# Minibinder design against a lipoyl-binding domain-containing protein

The target is a lipoyl-binding domain-containing protein from unclassified Chloroflexota.

Target sequence: MTNYLEFTLDKFTFKIAADRYYSEEGVWVKLEGNLVQIGISDYLQQRSGDVAFAEVNPTGTVVETGEEIAVIETIKVNISLSSPVTGKVVEINSAMETSPEIINQDPYGAGWMVVIEVTEGDANLKHLLDPQAYYTKIKAEAEQEVKNE

Starting binder: NRYVQAALTIIKVEARELDPDDEDVNRAAAYFMREVRRVGREAGSEEELIRELIRLIEEFRRELEEIRREIRRRQ

Modelled complex:
């Protein structure tokens, strides 16, 4: 059972899964052993809009933190997602090609994008935000956007 | 494929013209963009591709007009 932090602003509810870490841009990282599962947060998918296209780096790709790992397209924006970790892509979610809207429907579950194999699991995540830090960041951003409206 | 890209551009431009932040507009545009890409992958000939793309654009425009009427009703 996944626990969530959440807040509601202007009738929109934003959830933050409490069992994983987050990059500043909203890429989540769920560590299990030497594997990390990667996707985008509920906040990022809501702000980006409904996904029309998603493309992920193929299995076997070696990436460093900060290198592009995936691309998402909506009518609002094309997003190049940076890898939050250094490692090798060992699994991709075939739904990214066939039904990428799963990113909007279940961003923390079935909407995962890639699995990356890392050599030092916990050490690879030290630069990422824990759920409370990410919650604080996005709540401040969302409140600021409401004031600017 | 240039026909696929043209269809995607049409959908994006028309959706943005109506309201890029509206939930129904977003959902419809994303759905039809996905269908355009699927047809691009699956069509067995250029003739079939063009025919399917025209059909999708016509369906998209009908749905967009219905959404336009709904937006006016909410106001």
């Amino acid at each position: 059972m996944t626990n969530y932090l959440e807040f509601t602003l202007d009738k929109f509810t934003f959830k933050i899964a409490a069992d994983r870490y987050y990059s500043e841009e909203g890429v989540w990282v769920k560590l299990e052993g030497n594997l990390v599962q990667i996707g985008i947060s509920d906040y990022l998918q809501q702000r980006s809009g409904d996904v029309a296209f998603a493309e992920v780096n193929p299995t076997g790709t070696v990436v460093e933190t900060g290198e592009e790992i995936a691309v998402i397209e909506t009518i609002k924006v094309n997003i190049s997602l940076s890898s939050p970790v250094t490692g090798k892509v060992v699994e991709i979610n075939s739904a990214m090609e066939t039904s990428p809207e799963i990113i909007n429907q279940d961003p923390y579950g079935a909407g995962w994008m890639v699995v990356i194999e890392v050599t030092e699991g916990d050490a690879n995540l030290k630069h990422l935000l824990d759920p409370q830090a990410y919650y604080t960041k996005i709540k401040a951003e969302a409140e600021q956007e409401v004031k600017n409206e | 494929n240039r026909y696929v890209q043209a269809a995607l551009t049409i959908i994006k431009v028309e959706a943005r013209e109506l309201d890029p932040d509206d939930e129904d507009v977003n959902r419809a545009a994303a759905y039809f963009m996905r269908e355009v890409r699927r047809v691009g992958r699956e069509a067995g000939s250029e003739e079939e591709l063009i025919r399917e793309l025209i059909r999708l654009i016509e369906e998209f425009r009908r749905e967009l007009e219905e959404i336009r009427r709904e937006i006016r009703r909410r106001q």

Every structure here, and every gain, loss or lack of change, is a computational estimate rather than a measurement.

## Helix 2 and the target's Asp50 loop

Trial 1, N26Q/L49A/R61I/R62E, greatly underperforms the starting design, the first parent, in silico. Binder Asn26, in helix 2, hydrogen-bonds to the backbone of target Asp50 and lies against Ile75, while the other three positions are in helix 3, without stable target contacts. The variant cannot be placed reliably, so its contacts are unknown.

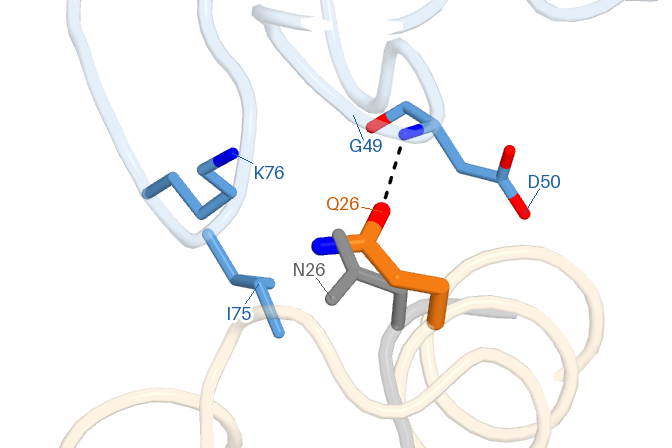
N26Q near target Asp50 and Ile75, with the old side chain gray, the new one orange and target residues blue. The close-ups each come from a single predicted structure, whose polar contacts are dashed; the description keeps to bonds found in a majority of the models.

In trial 2, N26H, the modelled interface deteriorates. The histidine keeps asparagine's contacts and adds target Gly49, but binder Asp21 loses its salt bridge to target Lys76, and binder Ala30 leaves target Ala52. Binder Arg16 and Arg41 gain contacts, so the ring may fit only by readjusting its neighbours.

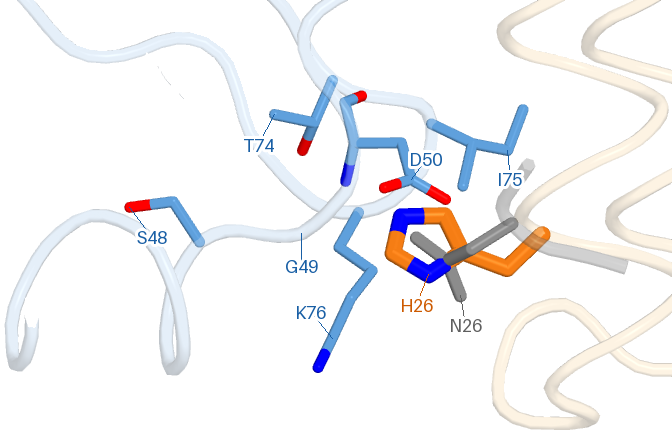
N26H among target Gly49, Asp50, Ile75 and Lys76.

Trial 3, N26Q/R61I/R62E, is predicted to be very harmful. The binder again has no dependable placement. Restoring its Leu49 does not rescue trial 1, but the three remaining substitutions cannot be separated.

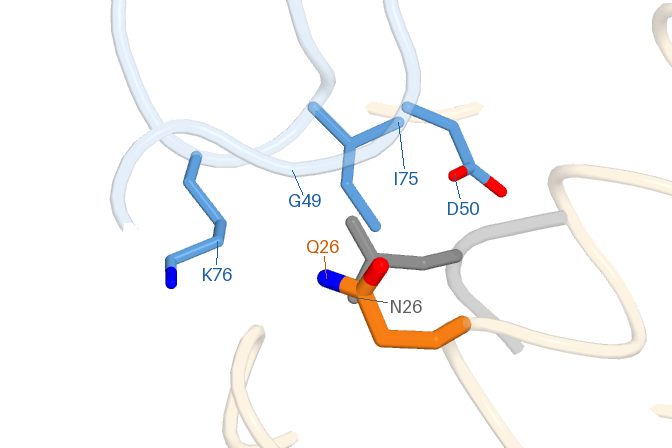
N26Q beside target Asp50, Ile75 and Lys76.

With R16P/A30K/R41K, trial 4 underperforms badly in silico, and the binding mode becomes uncertain. In the parent, Arg16 hydrogen-bonds to the backbone of target Ile75, Ala30 nestles against target Asp50 and Ala52, and Arg41 grazes target Glu97. Proline may disrupt helix 1, and lysine may crowd position 30.

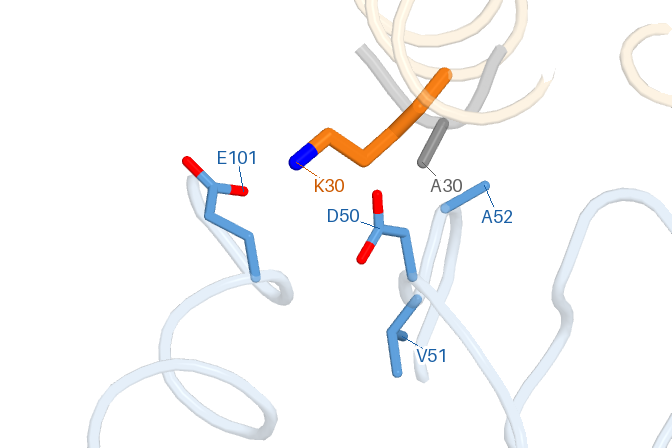
A30K near target Asp50, Val51 and Ala52.

Trial 5 introduces A29E/R34Q/R37P, and the modelled interface deteriorates sharply. No trustworthy complex emerges. Binder Ala29, which touches target Ile75, becomes charged, and the arginines that pair with target Glu101 and Glu73 are removed. A proline within helix 2 probably adds strain.

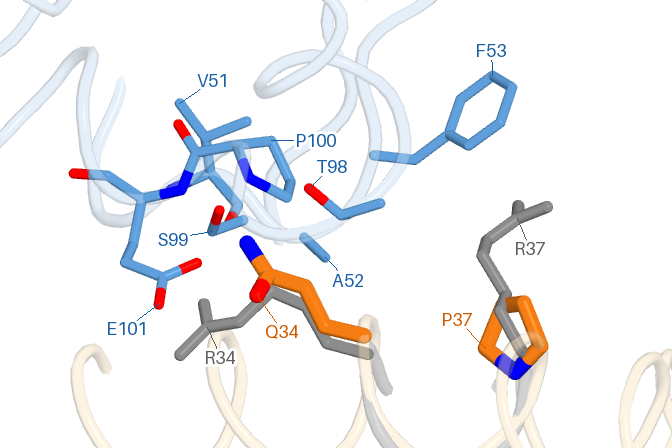
R34Q and R37P overlaid on the parent's pose, near target Ala52, Phe53 and Glu101.

Trial 6, R27L/A30T/R34I, is predicted to do great harm. Binder position 27 loses its salt bridge to target Asp50, and Thr30 touches only target Ala52. So does binder Ile34, giving up arginine's contacts with target Val51, Pro100 and Glu101. Removing two positive charges plausibly suits this acidic surface poorly.

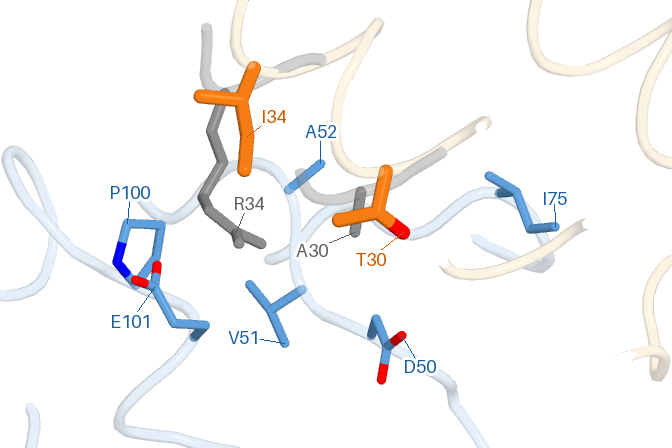
R34I and A30T facing target Asp50, Ala52 and Glu101.

## Around target Phe53 and Glu73

Trial 7, R37Y, outperforms the parent in silico and replaces it. Like the arginine, binder Tyr37 rests against target Phe53, but it meets target Glu73 with a hydrogen bond instead of a salt bridge. A rigid aromatic ring may suit Phe53 better while the hydroxyl preserves a polar link.

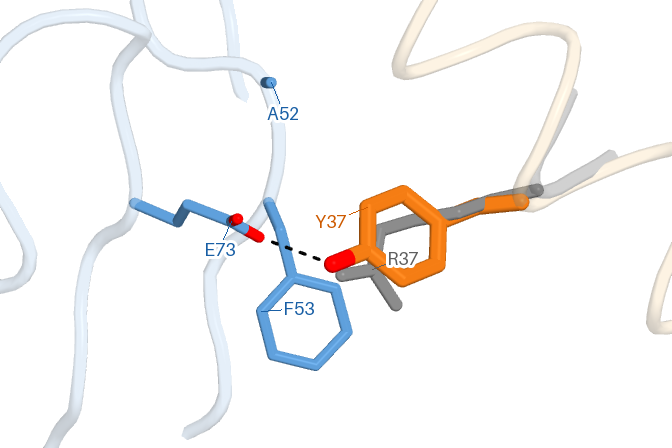
R37Y beside target Ala52, Phe53 and Glu73.

In trial 8, R16Q/R34I/Y37I, the modelled interface deteriorates severely, leaving no reliable arrangement. All three binder residues being replaced make polar contacts, with target Ile75, Val51 and Glu101, and Glu73 respectively. Isoleucine side chains can form neither hydrogen bonds nor salt bridges, which may contribute.

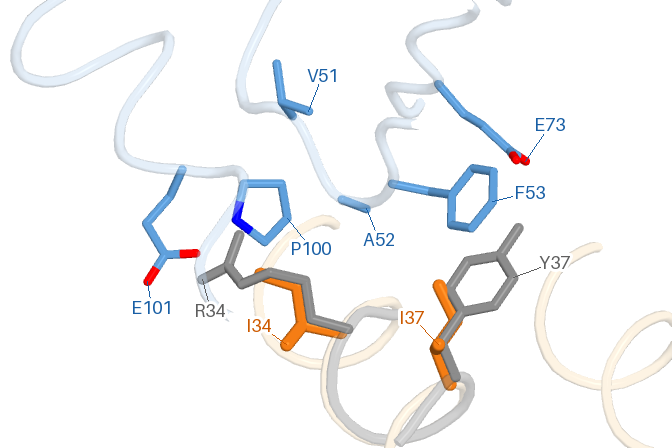
R34I and Y37I near target Phe53, Glu73 and Glu101.

Trial 9, F32Y, is predicted to be harmless, though it brings no clear gain and is not kept. Neither ring at this helix 2 position engages the target consistently, so the added hydroxyl probably has little to act on.

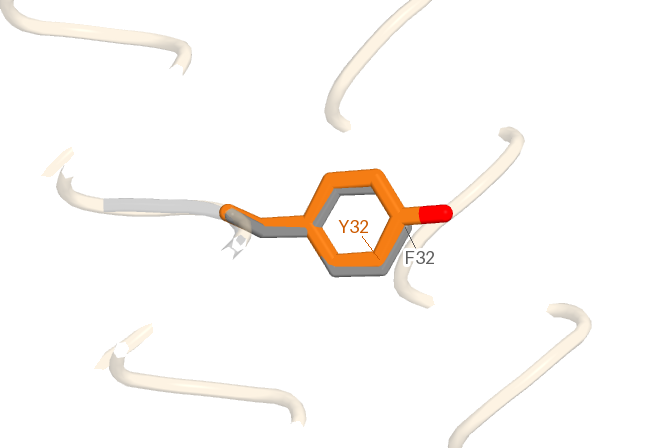
F32Y, with no target residue close enough to draw.

Trial 10, K12L/V13N/N26Q, is predicted to be helpful and becomes the parent. In helix 1, Leu12 trades lysine's salt bridge to target Glu73 for hydrophobic contact with Ala52 and Phe53, still touching Ile75. Binder Asn13 makes no lasting contact, and Gln26 only skims the target, without the hydrogen bond to Asp50. Glutamine at 26 is thus tolerable in this setting.

The binder also shifts. Its Leu8 reaches target Phe53, its Arg16 adds hydrogen bonds to target Thr74 and Asn78, and its Tyr37 now bonds to the backbone of target Ala52 while lying against Thr98 and Pro100. Lost contacts include the bond from binder Arg34 to target Val51 and the salt bridge to target Lys76. Better nonpolar coverage may explain the gain, though no substitution is isolated.

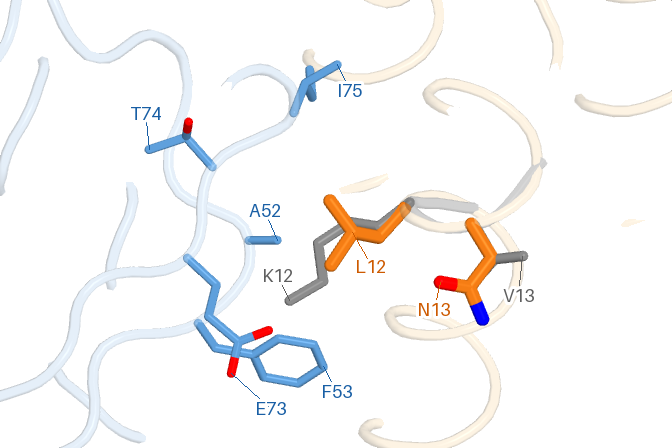
K12L and V13N near target Ala52, Phe53, Glu73 and Ile75, with the old binder laid onto the new pose.

## Target Ala52 and the stretch from Thr98 to Glu101

Trial 11, Q5P/L8F/R16E/Y37F, falls far short of the parent in silico, and its position on the target is unresolved. Binder Gln5 and Leu8 both touch target Phe53 in the parent. Glutamate at 16 cannot donate arginine's hydrogen bonds, and phenylalanine at 37 lacks the hydroxyl, so several losses may combine.

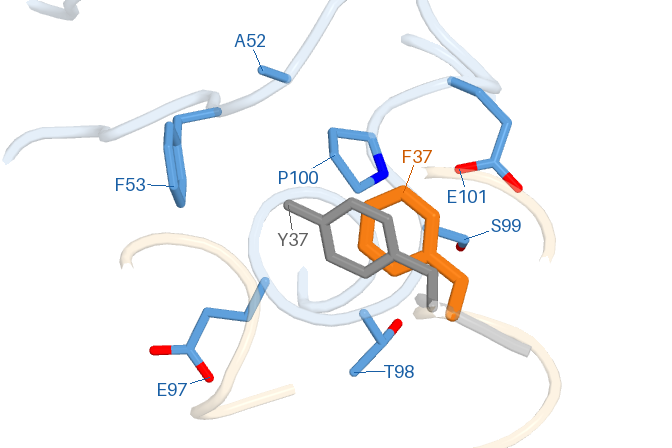
Y37F overlaid on the parent's pose, near target Ala52, Thr98 and Pro100.

For trial 12, M33F/Y37R/L49E, the prediction is one of substantial harm. Binder Phe33 keeps target Ala52 and Ile75 but drops Asp50 and Val51, while Glu49 stays out of contact. Binder Arg37 retains the bond to target Ala52, yet it and Arg41 lose target Thr98, and Arg34 loses target Glu101. That edge of the interface appears to loosen.

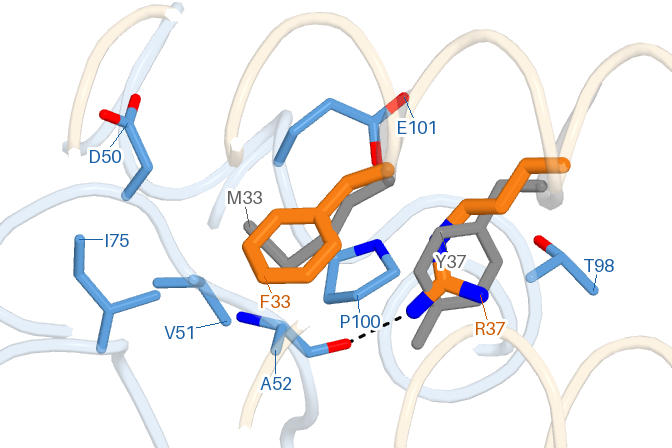
Y37R and M33F near target Ala52, Ile75, Thr98 and Pro100.

Trial 13 combines L8I/R16Q/P20D/Y37V, and the modelled interface deteriorates greatly as the binder shifts. Its Ile8 and Leu12 lose target Phe53, and Gln16 keeps only the hydrogen bond to target Ile75, which Asp20 touches as proline did. Binder Val37 meets target Phe53 in place of tyrosine's partners. Regained polar links to target Lys76 and Asp50 apparently do not compensate.

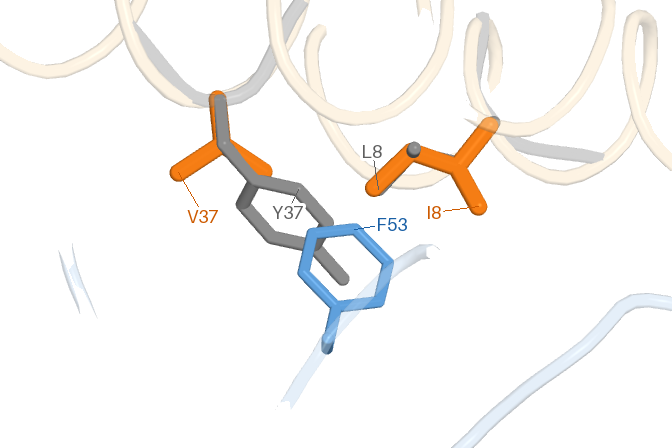
Y37V and L8I around target Phe53, with the old binder laid onto the new pose.

Trial 14, A30R/R34K/Y37L, underperforms by a wide margin in silico. Binder Arg30 gains a salt bridge to target Asp50, but Lys34 scarcely reaches target Glu101, and Leu37 keeps only target Pro100. One added ion pair does not guarantee a better design.

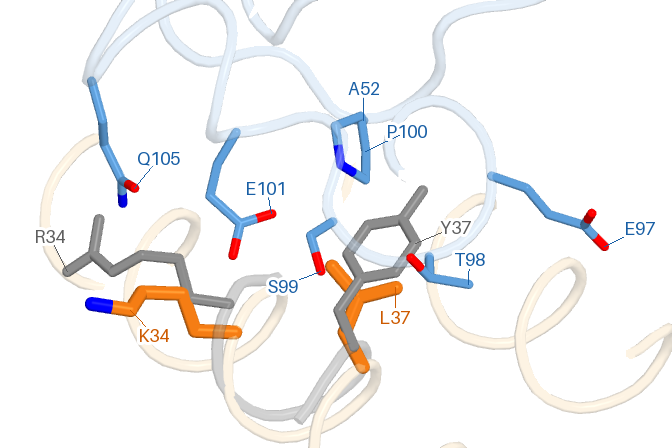
Y37L and R34K near target Ala52, Thr98, Pro100 and Glu101.

With trial 15, E23D/M33F/L53A/I57V, the modelled interface improves, and all four substitutions are carried forward. Binder Phe33 lies against target Val51 and Ala52, whereas methionine also reached Asp50 and Ile75. The other three positions have no stable target contact before or after. The contacts do not explain the gain, but M33F alone seems an unlikely cause of the decline in trial 12.

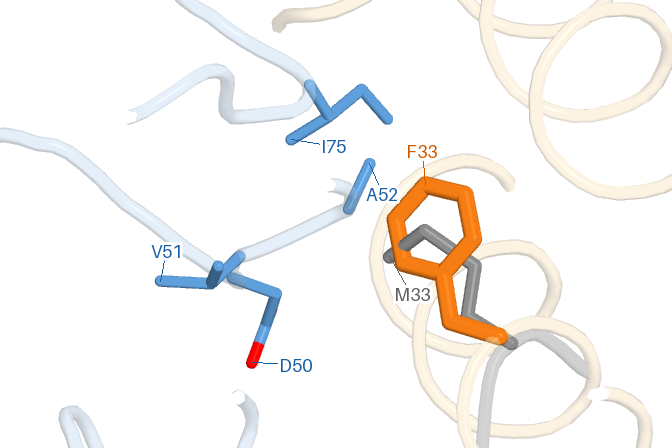
M33F beside target Asp50, Val51, Ala52 and Ile75.

Trial 16, R34L, is predicted to be highly harmful. The parent's Arg34 lies against target Glu101, and with leucine the complex can no longer be modelled with assurance. Arginine's reach and charge probably both matter, consistent with the poor showing of variants carrying glutamine, isoleucine or lysine here.

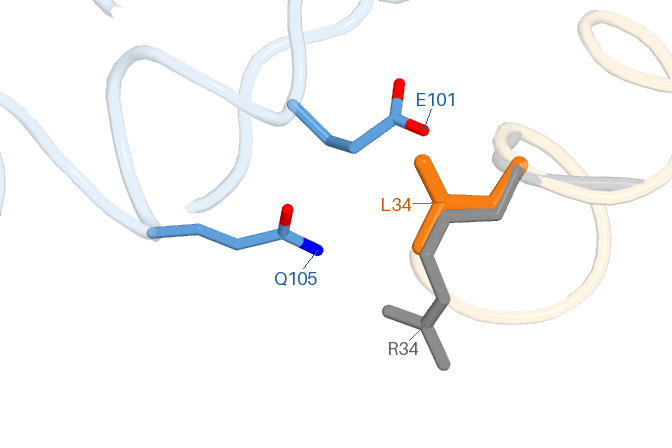
R34L overlaid on the parent's pose, near target Glu101 and Gln105.

In trial 17, Q5L/R16K/V25S/Y37V underperforms heavily in silico and yields no credible placement. Binder Gln5 touches target Phe53 in the parent, and Val25 brushes target Ile75. Lysine may not reproduce the spread of hydrogen bonds from binder Arg16, and valine lacks the reach and hydroxyl of Tyr37.

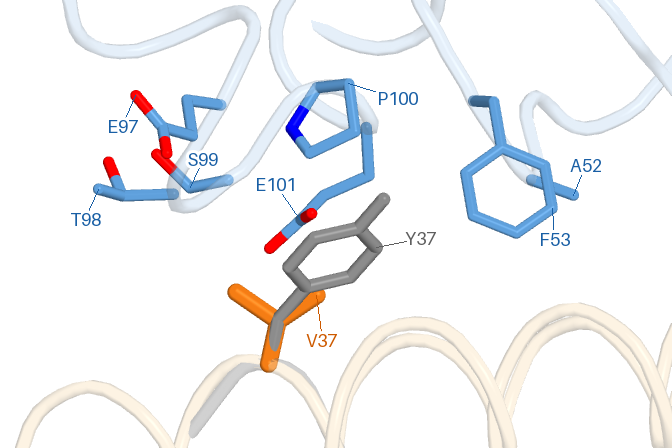
Y37V overlaid on the parent's pose, near target Ala52, Thr98 and Pro100.

Trial 18, Y37D, makes the modelled interface deteriorate drastically. Binder Asp37 still touches target Thr98, but loses Pro100 and the hydrogen bond to Ala52. It also brings a negative charge close to target Glu101, so repulsion probably compounds the loss of the ring.

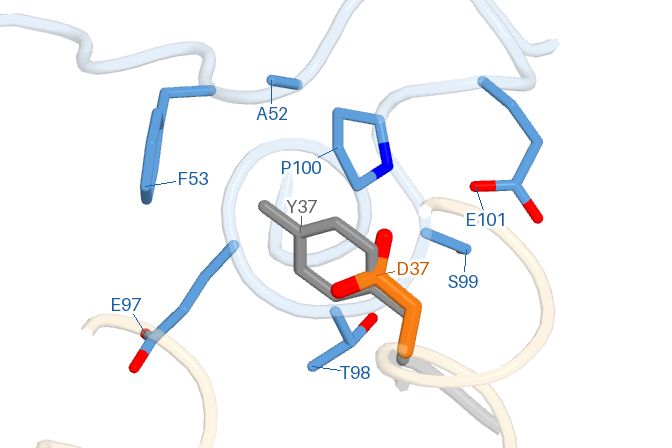
Y37D among target Ala52, Thr98, Pro100 and Glu101.

Trial 19, A30L, is predicted to be strongly harmful. Binder Ala30 sits against target Asp50, whereas leucine contacts Ala52 instead, and binder Leu12 picks up target Ile75. Space may be tight here, since variants with lysine, threonine or arginine also fare poorly.

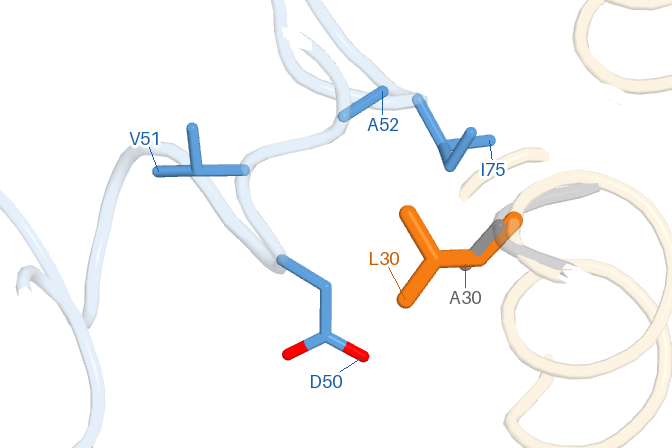
A30L near target Asp50 and Ala52, with the old binder laid onto the new pose.

## The whole interface

The best design comes from trial 15 and carries K12L/V13N/E23D/N26Q/M33F/R37Y/L53A/I57V. It far outperforms the starting binder in silico, and its interface is predicted with confidence.

Final binder: NRYVQAALTIILNEARELDPDDDDVQRAAAYFFREVYRVGREAGSEEELIREAIRLVEEFRRELEEIRREIRRRQ

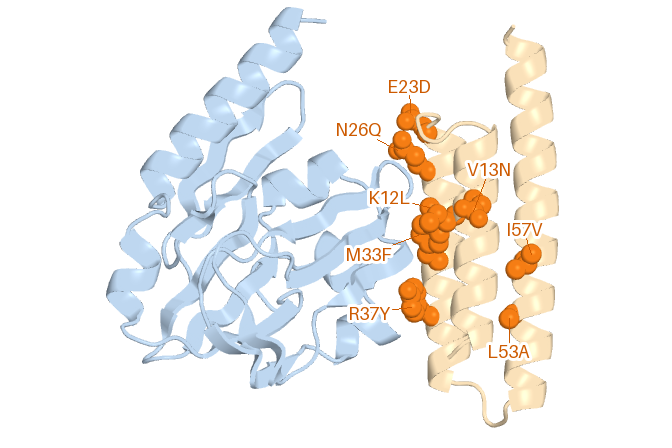
The final complex, with the target pale blue, the binder pale orange and side chains that differ from the start as orange spheres.

The predictions favor largely nonpolar coverage of target Val51, Ala52 and Phe53, supplied by binder Leu8, Leu12 and Phe33 with help from Gln5. Binder Ala15, Pro20 and Gln26 surround target Ile75.

Around this patch, they favor arginine at binder position 16, donating hydrogen bonds to target Asn78 and the backbone of Thr74 and Ile75, although this position is never varied alone. Single substitutions give firmer support for a small residue at 30 against target Asp50, arginine at 34 beside Glu101, and tyrosine at 37, which bonds to the backbone of Ala52 and covers Thr98 and Pro100. Binder Arg41 adds a hydrogen bond to the backbone of target Thr98.

The models argue against bulk at binder position 30, aliphatic residues at 34 or 37, negative charge near target Glu101 and, less directly, proline within the contacting helices. They do not require every salt bridge to be preserved, since those to target Glu73 and Lys76 disappear as the design improves.